Interviewer: Which surface of the bacterial toxin HigB-2 does this nanobody cover? Here are the starting sequences.

Target: MTREFIGLPEFLNRWYKAGLNDNDLCELELYLCKYPEKGVLIKGTDGLRKIRWKRESKGKSGGMRVLYVDFLYFEKIYLISVYTKSDKANISNREKKDIKKLIELLKNELERKRIK

Nanobody binder: QVQLVESGGGLVQTGGSLRLSCAASGRTSNLKLIGWFRQAPGKEREFVSSIFYSDGDTFYANSVKGRFTISRDNAKNTVYLQMNSLKAEDTAVYYCAAIQRLYKTGGVRRRKVYWGQGTQVTVSS

Co-folded model of the target and the binder:
């Protein structure tokens, strides 16, 4: 029961701009380590998941959406981005294309390292 | 690798006390926090308490504030959960978890999450 979490720069920037702190991020990481499949798969992205998120320790904001990808065989979760429900309901088709390319790049890098 | 071993669970009457221990071993450098969670049958695992290594800040779920105290023995890499005024609803398997910082590369943040195997706490009336 372990996962490595890789917080990408866009995710980290949006997380703190949304008023969340590092303790909140720890809560997310602990939750996703236990329940990596709880996020809904986003069609057309080759593995992107979206989950609604709230803080356990400080009351809640039910408005956060976290985007992540779980590479099960590598025990790694990439934290891709986060946004509030007031910002948008869904990510755009342009964003989906960009994230799909990113996920393909990440998968290729992980596979290249595993073969070595 | 970090290994977490919980101990101190058992059977206790309502109003009683227990002290849980979470011993961390292996490559324990750069631990960021250790926390306690619990899982009752048929429920999701829920947060109980955590302590941060950098500043010693502690956090508690509302259901345990005033009854539970988390503390740390730096010399032993061990975190304790003192549980007082126990209630039937505190019955659960208690797990510790840790987050370890890994070195940064290229502006990304890398951390590793570990879960222990759990210790049973049973509160009877």
């Amino acid at each position: 029961m372990t996962r490595e979490f890789i917080g990408l720069p866009e995710f980290l920037n949006r997380w703190y701009k949304a008023g969340l702190n590092d303790n909140d991020l720890c809560e997310l990481e602990l939750y996703l380590c236990k329940y990596p499949e709880k996020g809904v798969l986003i069609k057309g992205t080759d593995g992107l998941r979206k989950i609604r998120w709230k803080r356990e320790s400080k009351g809640k904001s039910g408005g956060m959406r976290v985007l992540y990808v779980d590479f099960l065989y590598f025990e790694k979760i990439y934290l891709i981005s986060v946004y509030t429900k007031s910002d948008k309901a869904n990510i755009s088709n342009r964003e989906k294309k960009d994230i799909k390319k990113l996920i393909e790049l990440l998968k290729n890098e992980l596979e290249r390292k595993r073969i070595k | 690798q970090v290994q977490l071993v919980e101990s101190g669970g058992g059977l206790v009457q309502t109003g009683g006390s227990l002290r849980l221990s979470c011993a961390a071993s292996g490559r324990t450098s750069n631990l960021k926090l250790i926390g306690w969670f619990r899982q009752a049958p048929g429920k999701e695992r829920e947060f109980v308490s955590s302590i941060f290594y950098s500043d010693g800040d502690t956090f508690y779920a509302n259901s345990v504030k005033g009854r539970f105290t988390i503390s740390r023995d730096n010399a032993k890499n061990t975190v304790y959960l003192q549980m007082n005024s126990l209630k039937a609803e505190d019955t659960a398997v208690y797990y510790c978890a840790a987050i370890q910082r890994l070195y940064k590369t290229g502006g990304v943040r890398r951390r590793k999450v570990y879960w222990g195997q759990g210790t049973q706490v049973t509160v009877s009336s």

Designer: It covers the target's N-terminal strand, M1 to G7, and a neighbouring helical surface that includes acidic D22 and E29 and nonpolar C26 and L30. Numbering runs sequentially along each chain, with no antibody scheme. The complexes are models, and every binding outcome is a prediction rather than a measurement. Each mutant is built on, and compared with, the best design so far, called the template.

Interviewer: In the binder's CDR1, K32 forms a salt bridge with target D22 and rests against C26. Is K32E predicted to be tolerated without loss of affinity?

Designer: No, predicted affinity is lost, so the template stays. E32 makes no lasting contact. The edit replaces a charge that complements target D22 with one that probably repels it.

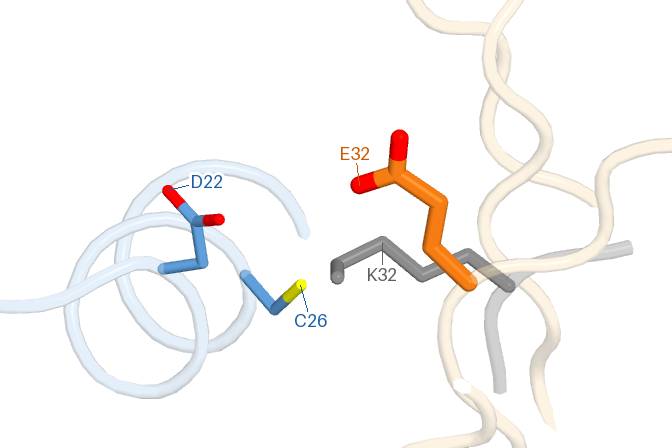
K32E beside target D22 and C26, with the old side chain gray, the new one orange and target residues blue. Dashes in these pictures mark polar contacts in a single prediction; only those that persist from model to model count as bonds in the text.

Interviewer: Binder L102, in CDR3, lies against target E4. Can you tell me whether L102K improves or worsens modelled binding?

Designer: Neither; it looks neutral and is not kept. K102 only grazes target E4. An opposite charge nearby does not guarantee a salt bridge.

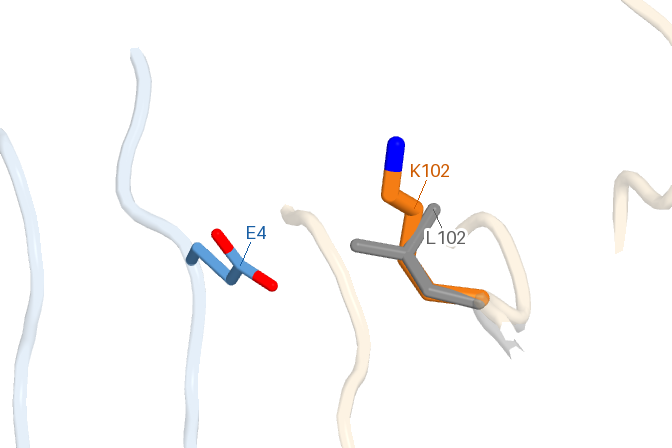
L102K with target E4.

Interviewer: Binder F59, in CDR2, just brushes target N23. Does F59Q hurt predicted binding?

Designer: No, predicted binding is essentially unchanged, and the template stands. Q59 is equally marginal, so this position probably contributes little.

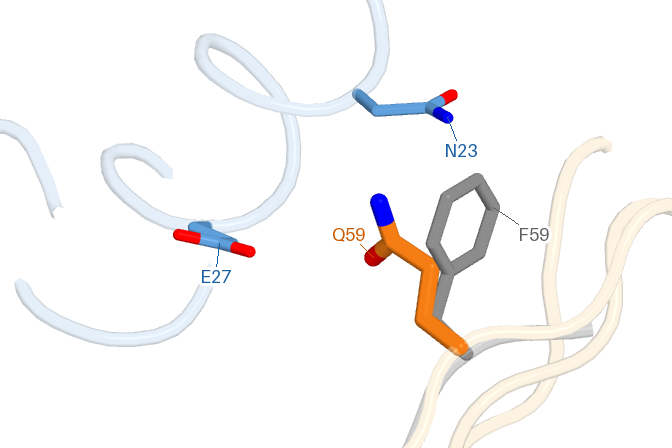
F59Q with target N23 and E27.

Interviewer: In CDR3, binder R111 bonds backbone to backbone with target F5, forms salt bridges with D22 and E29, and leans on L25. Is R111A predicted to bind more strongly?

Designer: No, it appears to bind more weakly and is dropped. A111 keeps only the backbone hydrogen bond. Binder R101 takes up the salt bridges to both target acids, but apparently cannot fully replace an arginine anchored on the strand.

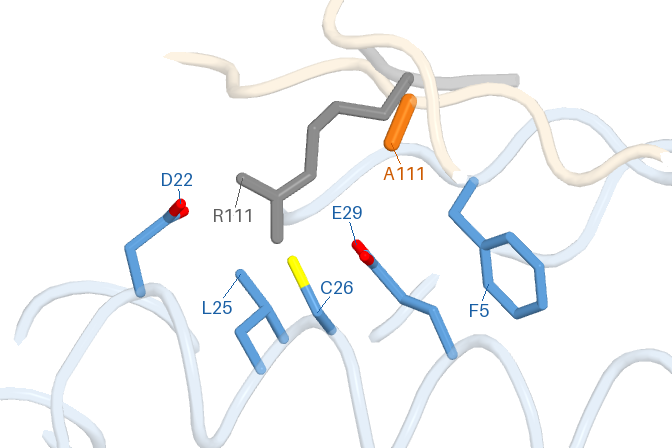
R111A with target F5, D22, L25, C26 and E29.

Interviewer: Back to binder K32, which touches target D22 and C26. Does modelled affinity survive K32R?

Designer: No, predicted affinity falls, and lysine stays. R32 still pairs with target D22 but leaves C26, and binder W115 loses its backbone bond to target M1. Charge alone may not ensure the same fit.

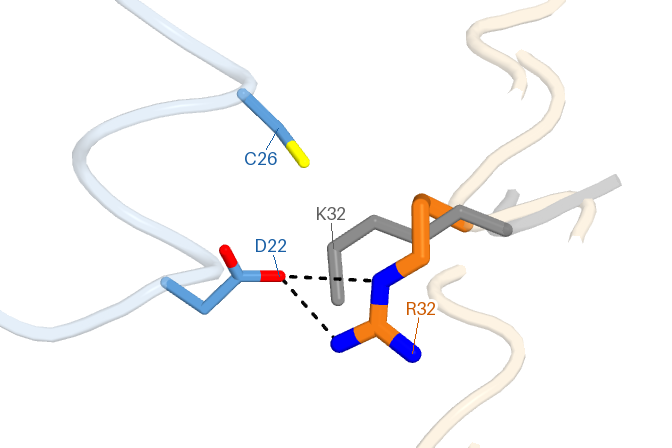
K32R with target D22 and C26.

Interviewer: Binder I99 sits on target C26 and L30. Binder V113 bonds to target T2 and R3 through its backbone and nestles among F5, E29, L30 and C33. Does the CDR3 pair I99V/V113K improve or worsen predicted binding?

Designer: It worsens it greatly and is discarded. The model finds no reliable binding arrangement, so there are no new contacts to read. Lysine may suit that largely nonpolar pocket poorly, and valine may cover less of the helix, but the edits cannot be judged separately.

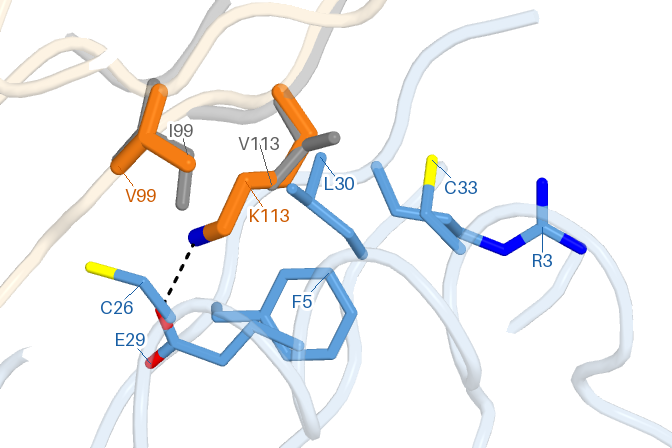
I99V/V113K with target R3, F5, C26, E29, L30 and C33.

Interviewer: Binder R109, also in CDR3, makes a backbone bond with target G7, lies on L12, hydrogen-bonds to Y16 and forms a salt bridge with D22. Does R109K hurt modelled binding?

Designer: Yes, predicted binding suffers badly, so arginine stays. K109 keeps all those contacts, although binder K32 leaves target C26 and binder W115 loses its backbone bond to target M1. The contacts hardly explain so large a drop. Arginine's broad guanidinium group may bridge its partners with better geometry.

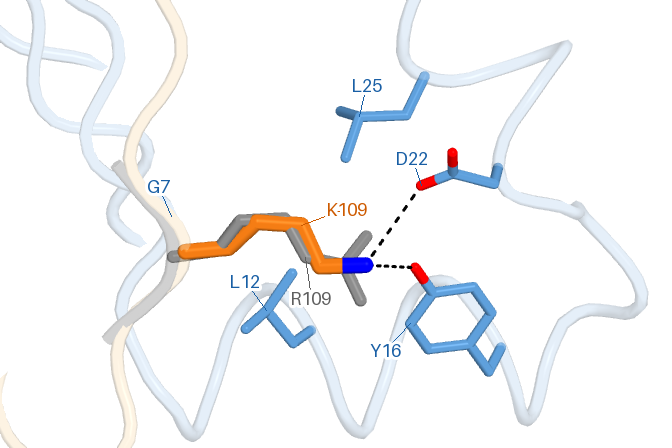
R109K with target G7, L12, Y16, D22 and L25.

Interviewer: Binder F59 grazes target N23, and binder G107 in CDR3 skims target G7, P9 and L12. Is F59L/G107L predicted to bind more strongly?

Designer: No, it appears comparable and is not carried forward. L59 reaches target E27 and S57, and L107 meets target P9. Some hydrogen bonds appear elsewhere, but binder K32 lets go of target D22 and C26, and binder E44 loses its salt bridge to target K38. Gains and losses may cancel.

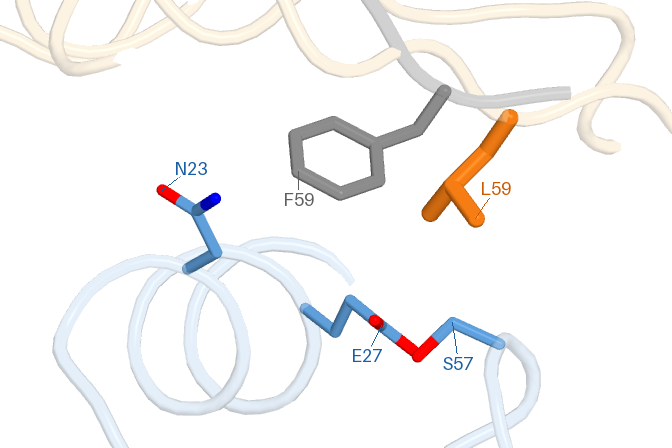
F59L with target N23, E27 and S57.

Interviewer: Take binder R109 again, with its links to target G7, L12, Y16 and D22. Is R109Y tolerated without a predicted loss of affinity?

Designer: No, predicted affinity declines, and the template is unchanged. Y109 keeps the backbone bond, contacts target G7, L12, L25 and E29, and hydrogen-bonds to E29, but gives up Y16 and D22. Together with the lysine result, this suggests that neither bulk nor charge alone replaces arginine.

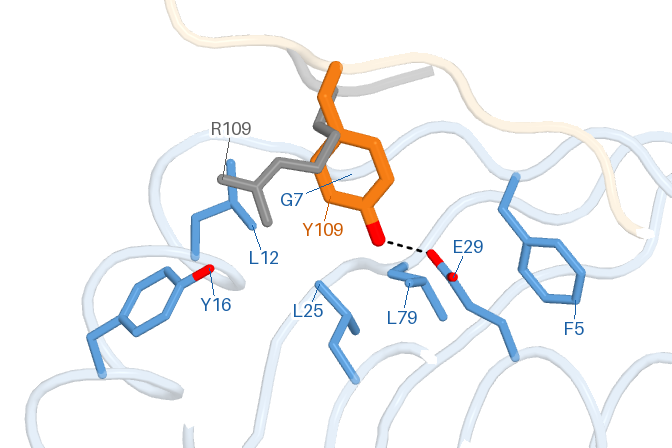
R109Y with target F5, G7, L12, Y16, L25, E29 and L79.

Interviewer: In CDR2, binder F52 rests on target N23 and C26. Does F52Y improve or worsen binding in the model?

Designer: It improves predicted binding, and this mutant becomes the template. Y52 loses touch with target C26 but stays against N23 and now hydrogen-bonds to it. The added hydroxyl probably suits that polar amide, which phenylalanine could only lean on.

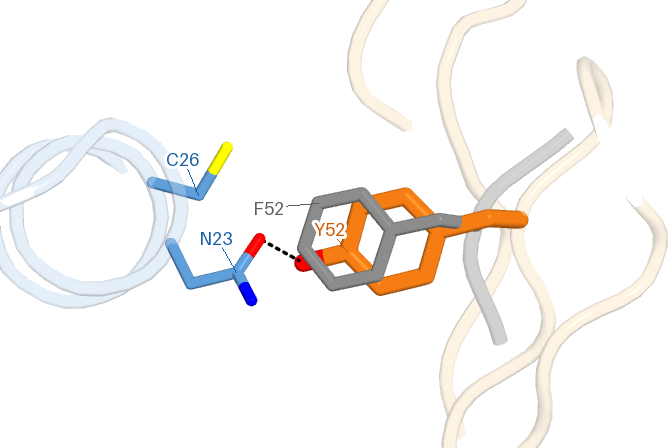
F52Y with target N23 and C26.

Interviewer: Binder D57 in CDR2 has no stable contact. Binder R110 in CDR3 forms a salt bridge with target E4 but sits near positively charged K76. Does D57E/R110Y hurt predicted binding?

Designer: No, it is predicted to help, and both edits join F52Y in the template. E57 still makes no stable contact. Y110 gives up the salt bridge and settles on target I6, while binder V108 shifts from target I6 to P9. Nonpolar packing and relief from the like charge could explain the gain, though neither edit appears alone.

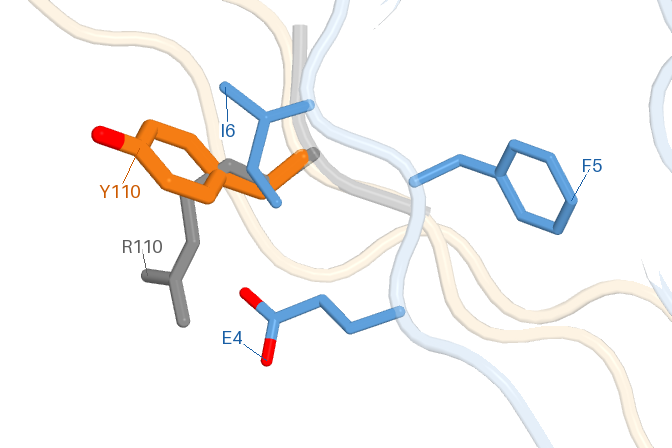
R110Y with target E4, F5 and I6.

Interviewer: In this template, binder K32 touches target D22 and C26, while binder R111 holds target F5, D22 and E29. Is K32R/R111S predicted to bind more strongly?

Designer: No, it appears to bind far more weakly and is set aside. R32 scarcely reaches its target partners, S111 keeps only the backbone bond, and binder Y52 loses its hydrogen bond to target N23. The lost salt bridges are a likely cause, but this pair cannot apportion the effect.

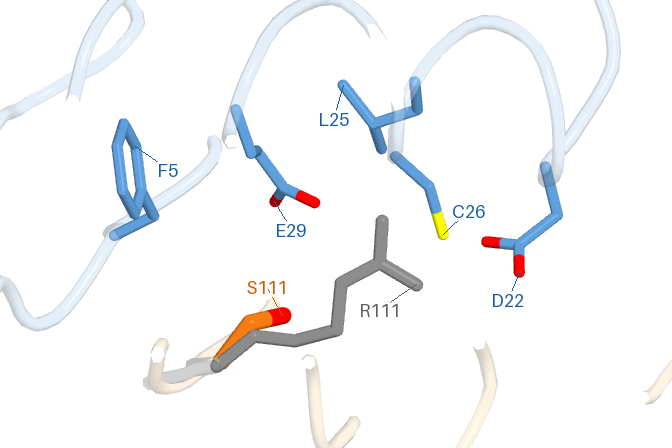
R111S with target F5, D22, L25, C26 and E29.

Interviewer: Binder K32 sits by target D22 and C26, and binder V113 fills the pocket of target F5, E29, L30 and C33. Is K32R/V113A expected to be tolerated?

Designer: Yes, with predicted affinity about unchanged, so the template remains. R32 keeps the salt bridge to target D22. A113 retains its backbone bonds and still touches target F5 and C33, while binder A97 picks up target L30. A smaller nonpolar residue seems acceptable in this combination. The contacts don't explain why the pair is neutral when K32R alone fared worse on the earlier template.

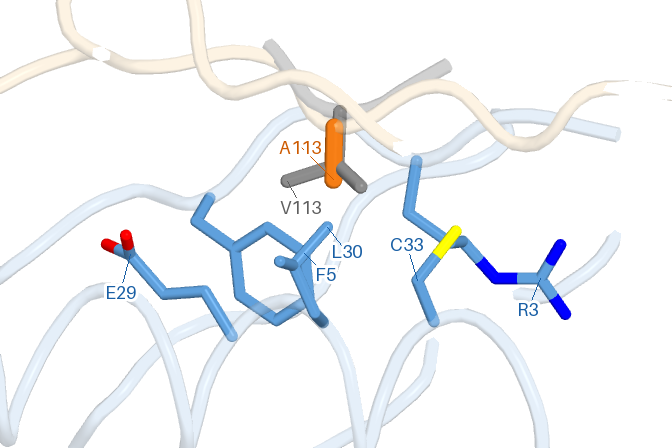
V113A with target R3, F5, E29, L30 and C33.

Interviewer: And R111S by itself, at the binder arginine that engages target F5, D22 and E29? Does it improve or worsen predicted binding?

Designer: It worsens it sharply and is not kept. S111 preserves the backbone bond but neither salt bridge, and no other binder residue forms new ones. This edit is enough for a large predicted loss without K32R, probably because serine is too short and carries no charge.

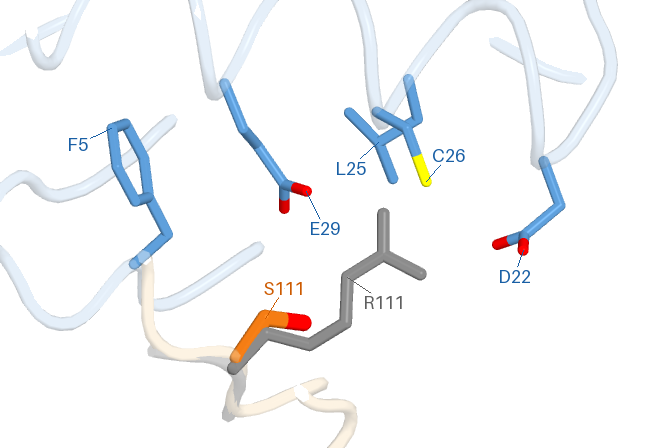
R111S alone with target F5, D22, L25, C26 and E29.

Interviewer: Binder G107 lightly touches target G7, L8, P9 and L12, and binder R111 pairs with the target's F5 backbone, D22 and E29. Does G107V/R111N hurt modelled binding?

Designer: Yes, severely in the prediction, and the template stays. No dependable complex emerges. Neutral asparagine cannot form arginine's salt bridges, which fits the earlier results, though valine may also constrain the loop.

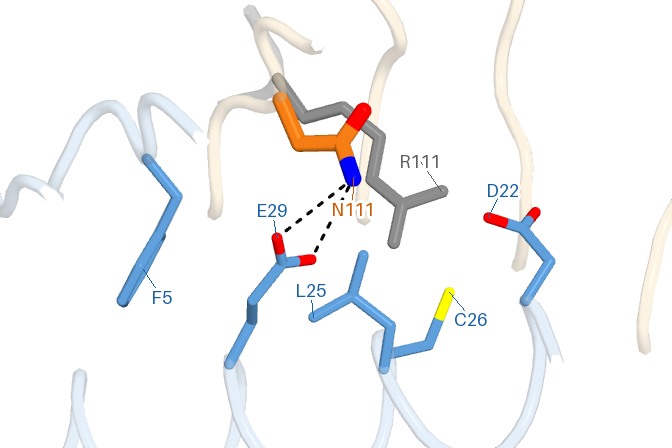
R111N with target F5, D22, L25, C26 and E29.

Interviewer: Binder A97, at the base of CDR3, only just reaches target L30, while binder R111 has those same partners. Is A97M/R111I predicted to bind more strongly?

Designer: No, it appears far weaker and is dropped, again without a trustworthy bound structure. Isoleucine offers the target's acids no polar partner, and methionine might crowd the interface, but their shares are unknown.

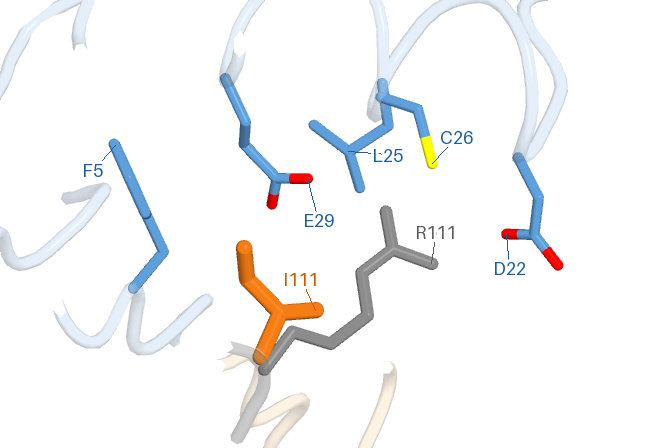
R111I with target F5, D22, L25, C26 and E29.

Interviewer: Which design comes out best overall?

Designer: The one carrying F52Y/D57E/R110Y. It is predicted to bind far better than the start, with a confidently modelled interface.

Final binder: QVQLVESGGGLVQTGGSLRLSCAASGRTSNLKLIGWFRQAPGKEREFVSSIYYSDGETFYANSVKGRFTISRDNAKNTVYLQMNSLKAEDTAVYYCAAIQRLYKTGGVRYRKVYWGQGTQVTVSS

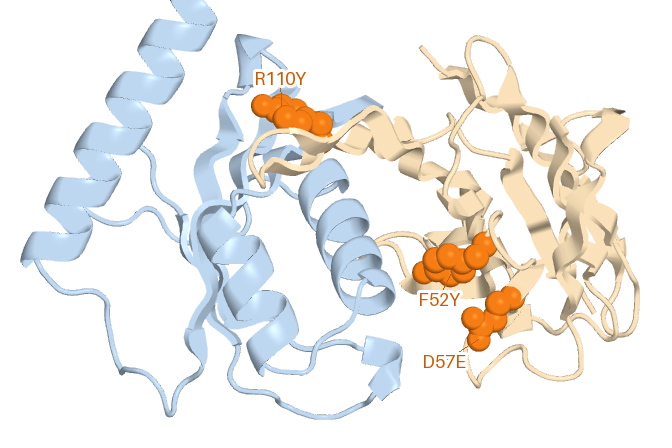
The whole final complex, with the target pale blue, the binder pale orange and side chains that differ from the start as orange spheres.

Interviewer: So what does this target want from a binder?

Designer: The predictions favor a binder that runs along the target's N-terminal strand, with backbone bonds from binder positions 109, 111, 113 and 115, and brings positive side chains to target D22 and E29. That means arginine at binder 109 and 111, and preferably lysine at 32. Nonpolar binder residues, including L33, F37, I99, V113 and W115, cover the target patch of C26, L30 and C33. Tyrosine is favored at binder 52, facing target N23, and at 110, over target I6, though the latter is only seen alongside D57E. The edits tried at binder 59 and 102 offer no predicted gain.

The predictions argue against an acid at binder 32, against replacing R109 or R111 and, less certainly, against a charge in the pocket around binder 113. Even swapping arginine for lysine, or the reverse, cannot be assumed harmless.